# Single-residue variants of a minibinder against IrtA

The target was the FAD-binding FR-type domain of the mycobactin import ATP-binding/permease protein IrtA from *Mycobacterium tuberculosis*.

Target sequence: ARDHTATVIETISIAPHFVRVRMVSPTLFQDAEAEPAAWLRFWFPDPNGSNTEFQRAYTISEADPAAGRFAVDVVLHDPAGPASSWARTVKPGATIAVMSLMGSSRFD

Starting minibinder sequence: QKEESRIEQAVKDLMLLYKVIGGNPEALKFALSNLLKDGMSKKEVMKVLKKMRRAARKKGDKSLEKAVLNGIAVLKSMPN

Backbone model:
């Protein structure tokens, strides 16, 4: 797997504790075949500001591989983990490292 | 502050998400795994799920009951 850069396009509050984050990556779909039920891992920043990053997996909820666009859905739970902390405050234009796409049936 | 209230809220939020997205077991697996990675114990999450199952059955909320049953099954398959 290879790291890719994804840029946030918008965030959408689809329920009180439920945010859809739409993103674009020029490379994510070039190295792997896109599947609508695919998943990927993000490297989320430490909400406390250290250089530690936290890896969390999310299923892709929207995909447009030709445009390099995709979305993931993040539950905003308390206490917040790294993903929910990021999703609460992230702005359009922010970047995040993601790993290569994985198929929906992998357990490893 | 009580850890049970925190865990109960997290599990409720997860089951509302799962109910909305139609109960995809793979998505639920990642979501439950994320809760455990964030420090919630499998035993405490299971306790909340079983409480939710009973409440959903009492209210006749078949959609929520199915979602919670799937959550219980997925959580049982995970290592501690």
């Amino acid at each position: 797997a290879r790291d890719h850069t994804a840029t946030v396009i918008e965030t959408i509050s689809i329920a009180p504790h439920f945010v859809r984050v739409r993103m674009v990556s020029p490379t994510l779909f070039q190295d792997a075949e896109a599947e609508p039920a695919a998943w990927l891992r993000f490297w989320f920043p430490d909400p406390n500001g250290s250089n530690t990053e936290f890896q969390r997996a999310y299923t892709i909820s929207e995909a447009d591989p030709a445009a390099g666009r995709f979305a993931v859905d993040v539950v905003l739970h308390d206490p917040a983990g790294p993903a929910s902390s990021w999703a609460r405050t992230v702005k359009p234009g922010a970047t995040i490292a993601v790993m290569s796409l994985m198929g929906s049936s992998r357990f490893d | 502050q009580k850890e049970e209230s925190r865990i109960e809220q997290a599990v409720k939020d997860l089951m509302l998400l799962y109910k909305v997205i139609g109960g995809n077991p793979e998505a639920l697996k990642f979501a439950l795994s994320n809760l455990l990675k964030d420090g919630m114990s499998k035993k405490e999450v299971m306790k909340v799920l079983k409480k939710m199952r009973r409440a959903a059955r009492k209210k006749g909320d078949k959609s929520l009951e199915k979602a919670v049953l799937n959550g219980i099954a997925v959580l049982k398959s995970m290592p501690n």

All structures and changes in binding described here were computed rather than measured.

## 1. Asp13→Ala

Asp13, in binder helix 1, had no assignable contacts because the starting design could not be placed reliably on the target. Predicted affinity after Asp13→Ala probably stood below that of the starting design, which remained the parent. The mutant's placement was also uncertain, leaving no structural explanation.

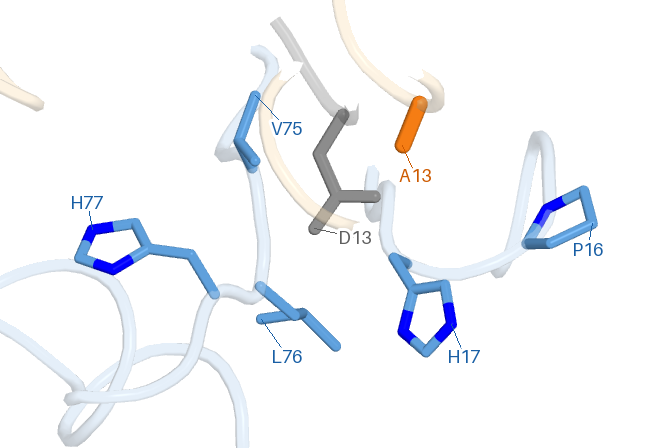
Asp13→Ala near target His17, Val75 and His77, with the old side chain gray, the new one orange and target residues blue. Only one of the repeated predictions is pictured each time, with dashes for its possible hydrogen bonds; the text follows the consensus of the predictions, so the two can differ.

## 2. Asp38→His

Asp38, in binder helix 2, likewise had no defined partners in the parent. The modelled interaction between the target and the Asp38→His mutant suffered, and the edit was dropped. No dependable binding mode emerged to show why.

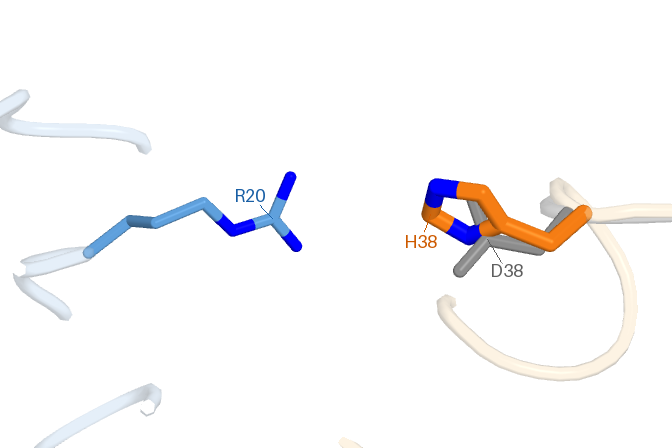
Asp38→His near target Arg20, with the parent superposed on the mutant's pose.

## 3. Lys37→Asp

This edit reversed the charge of Lys37 in binder helix 2, whose contacts were undetermined. Should the binder carry Lys37→Asp, its affinity was expected to hold roughly steady. The complex stayed ill defined, and lysine was kept.

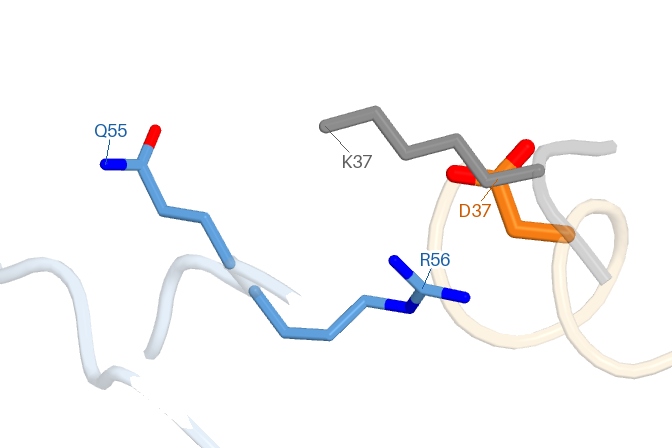
Lys37→Asp beside target Gln55 and Arg56.

## 4. Ala27→Ser

Serine added a hydroxyl at Ala27, another residue of binder helix 2 without established partners. With Ala27→Ser applied, binding was predicted to be maintained. The mutant found no settled orientation either, and the parent was unchanged.

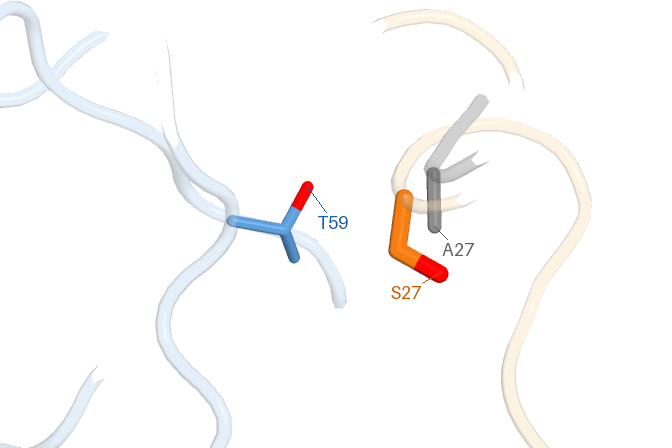
Ala27→Ser beside target Thr59.

## 5. Glu26→Lys

Glu26, early in binder helix 2, had no contacts that could be trusted. Computed affinity after Glu26→Lys stood far above that of the parent, and this mutant became the new parent. The binder now adopted a defined pose, with Lys26 lying against target Trp39 and Thr59. The methylene chain of lysine plausibly suited the indole ring and threonine methyl group better than a carboxylate, which is costly to withdraw from water.

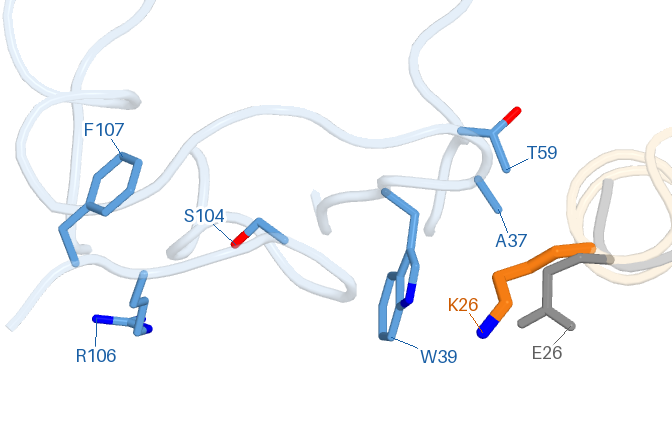
Glu26→Lys among target residues including Trp39, Thr59 and Arg106.

## 6. Ala27→Thr

In the new parent, binder Ala27 rested against target Thr59. The predicted interaction between the target and the Ala27→Thr mutant was essentially unaffected, so alanine was retained.

Threonine kept the contact and added a hydrogen bond to target Thr59. Binder Ala10, Leu14 and Leu17 gained contacts with target His77, Val75 and Ile14, respectively, while binder Lys26 lost touch with target Thr59. The new hydrogen bond may only have repaid the cost of desolvating the hydroxyl.

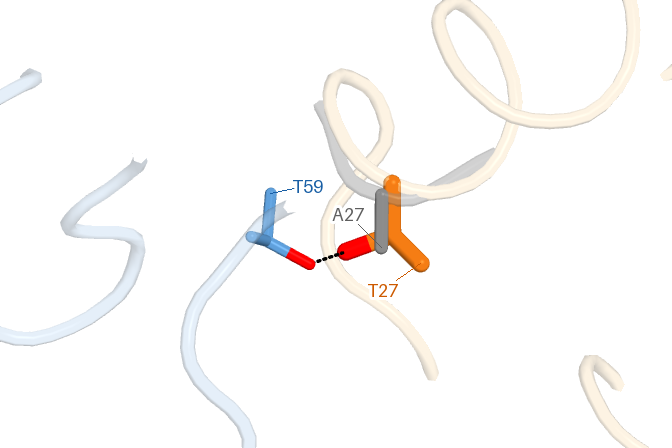
Ala27→Thr beside target Thr59.

## 7. Asp38→Ser

Binder Asp38 formed a salt bridge with target Arg56, hydrogen-bonded to target His77, and sat against the target loop at His77 and Gly81. Should the binder carry Asp38→Ser, its affinity was predicted to fall steeply, and the edit was discarded. The mutant could no longer be placed reliably. Serine, short and neutral, presumably could not hold both polar partners.

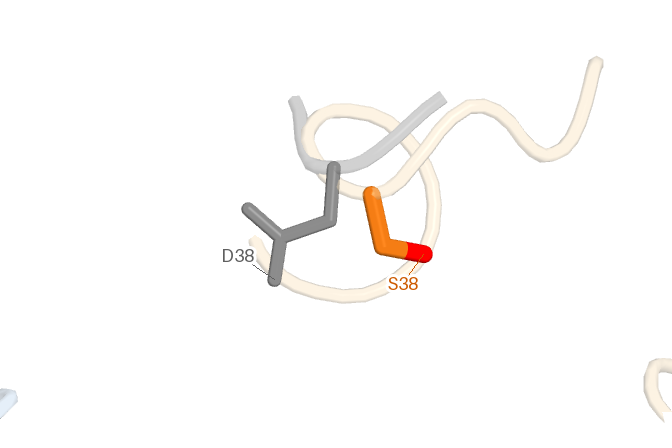
Asp38→Ser, with the parent superposed on the mutant's pose and no target residue near enough to be drawn.

## 8. Asp38→Gln

Glutamine put a longer, neutral amide in place of the binder carboxylate that linked target Arg56 and His77. With Asp38→Gln applied, modelled binding was greatly reduced, and aspartate was kept. The pose again became uncertain, suggesting that hydrogen-bonding capacity could not substitute for the charge and geometry of aspartate.

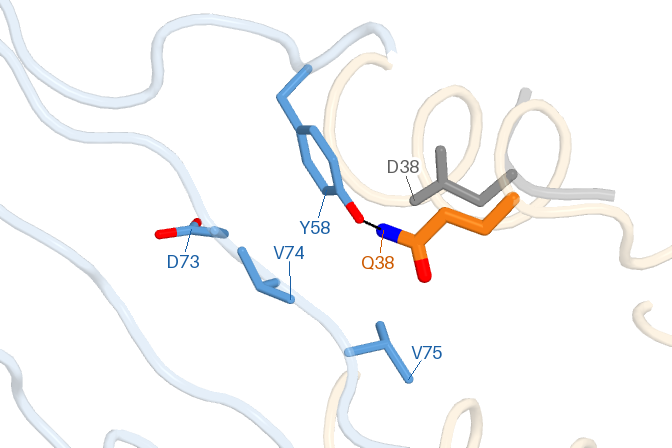
Asp38→Gln near target Tyr58, Asp73 and Val75, with the parent superposed on the mutant's pose.

## 9. Asp38→Tyr

Tyrosine introduced a bulky ring where binder Asp38 met target Arg56, His77 and Gly81. Predicted affinity after Asp38→Tyr stood far below that of the parent, which was retained. No clear binding mode survived. Histidine, serine, glutamine and tyrosine differ widely in size, so the missing negative charge was their likeliest shared defect.

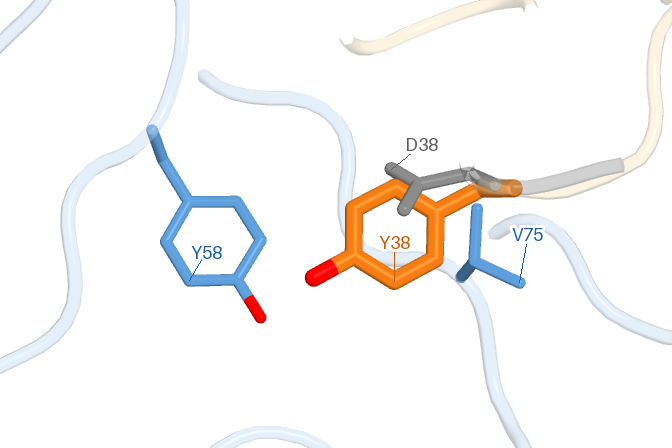
Asp38→Tyr near target Tyr58 and Val75, with the parent superposed on the mutant's pose.

## 10. Lys26→Val

Binder Lys26 touched target Trp39 and Thr59. The computed interaction between the target and the Lys26→Val mutant was about the same, and lysine stayed.

Valine reached only target Thr59. Binder Ala10 gained a contact with target His77, and binder Phe30 lost one with target Tyr58. Because an uncharged residue served equally well, the earlier gain at this position probably came from removing glutamate rather than adding a positive charge.

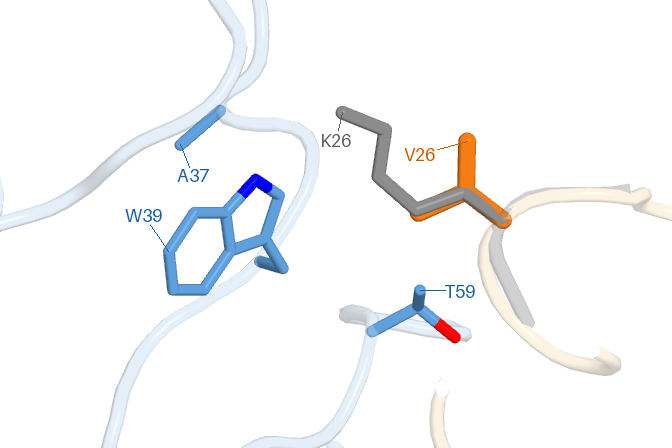
Lys26→Val near target Ala37, Trp39 and Thr59.

## 11. Lys37→Glu

Binder Lys37 lay against target Arg56, another positively charged residue. Should the binder carry Lys37→Glu, its affinity was expected to fall, so the edit was not adopted.

Glutamate nevertheless kept the contact and formed a salt bridge with target Arg56. Binder Ala10 gained a contact with target His77, whereas binder Asp13 lost its hydrogen bond and packing with target His17, and binder Lys26 left target Thr59. These shifts did not clearly explain the decline, but an added charge pair evidently did not guarantee a predicted gain.

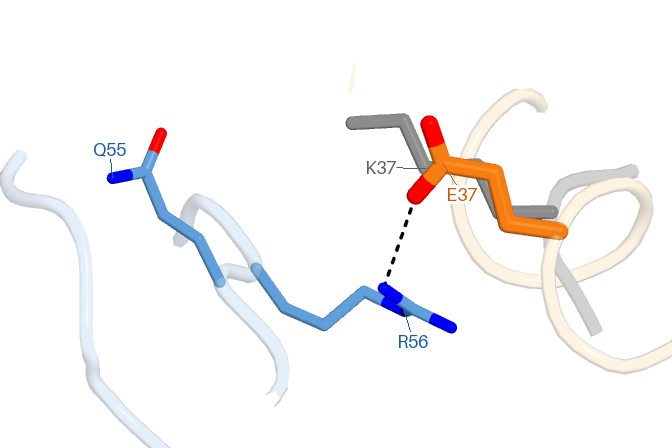
Lys37→Glu beside target Gln55 and Arg56.

## 12. Met40→Tyr

Met40, in the loop after binder helix 2, leaned on target His77. With Met40→Tyr applied, predicted binding was sharply reduced, and methionine was kept. The mutant lacked a reliable pose. A rigid ring may have fitted poorly where flexible methionine shared target His77 with binder Asp38.

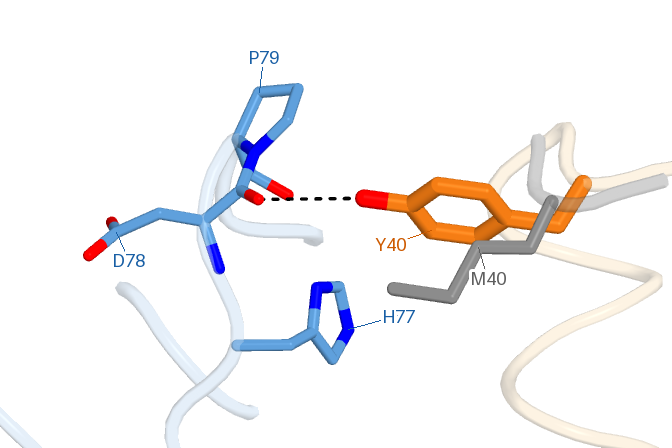
Met40→Tyr near target His77, Asp78 and Pro79.

## 13. Ile21→Glu

Ile21, in binder helix 1, made no persistent contact with the target. Modelled affinity after Ile21→Glu stood far above that of the parent, and the edit was carried forward alongside Glu26→Lys.

Glutamate hydrogen-bonded to target Thr59 and touched target Ser61 and Asp73. Binder Leu16 gained a contact with target Phe18, binder Asp13 exchanged target His17 for Val75, and binder Lys26 lost target Thr59. The new hydrogen bond and the adjusted packing of helix 1 apparently outweighed any repulsion from the nearby carboxylate of target Asp73.

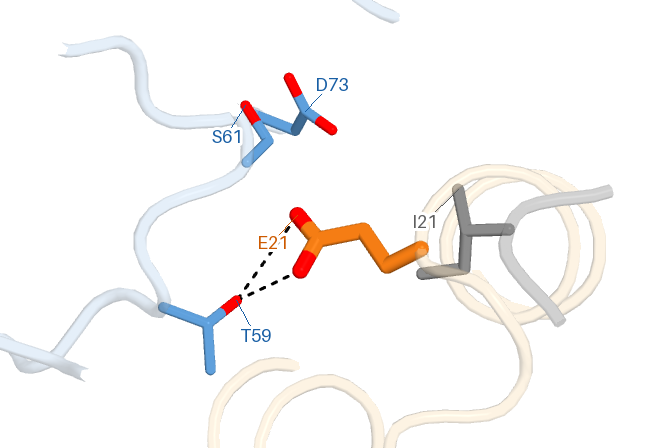
Ile21→Glu near target Thr59, Ser61 and Asp73.

## 14. Ser33→Glu

Ser33, in binder helix 2, had no consistent partner on the target. The predicted interaction between the target and the Ser33→Glu mutant benefited slightly, and the edit was kept. Glutamate made no lasting contact either, so the interface did not explain the gain. Its greater helix propensity may have steadied helix 2.

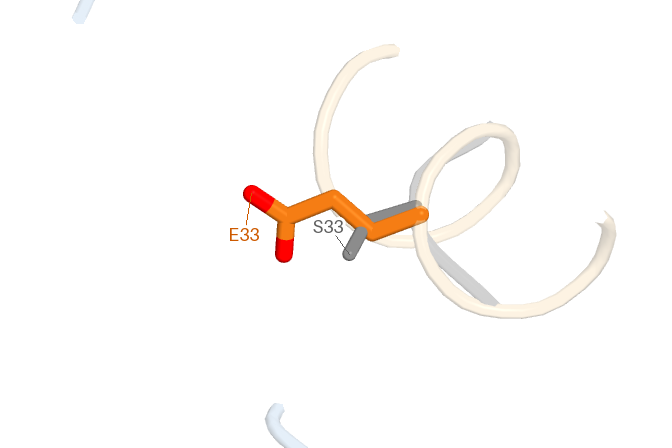
Ser33→Glu, with no target residue near enough to be drawn.

## Resulting design and target preferences

The best design combined Ile21→Glu, Glu26→Lys and Ser33→Glu, and was predicted to bind far better than the starting design.

Final sequence: QKEESRIEQAVKDLMLLYKVEGGNPKALKFALENLLKDGMSKKEVMKVLKKMRRAARKKGDKSLEKAVLNGIAVLKSMPN

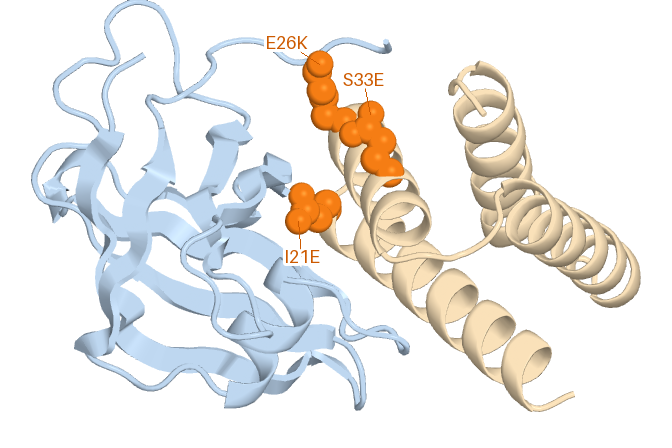
The final complex, with the target pale blue, the binder pale orange and side chains that differ from the start as orange spheres.

The predictions favored a hydrophobic core flanked by polar anchors. Binder Leu16, Leu17 and Val20 covered target Phe18, with Leu17 also reaching target Asp73 and Val75, while binder Phe30 lay across target Trp39 and Ala57 to Thr59. Binder Arg6 formed a salt bridge with target Asp78, and binder Asn34 hydrogen-bonded to target Tyr58. None of these binder positions was varied.

Among the binder positions tested, the predictions favored aspartate at 38 for target Arg56 and His77, glutamate at 21 for target Thr59, and flexible methionine at 40 against target His77. Binder position 26 accepted lysine or valine, position 27 accepted alanine or threonine, and glutamate at 33 helped slightly. They disfavored glutamate at 26 or 37, tyrosine at 40, every tested replacement of Asp38 and, less certainly, alanine at 13.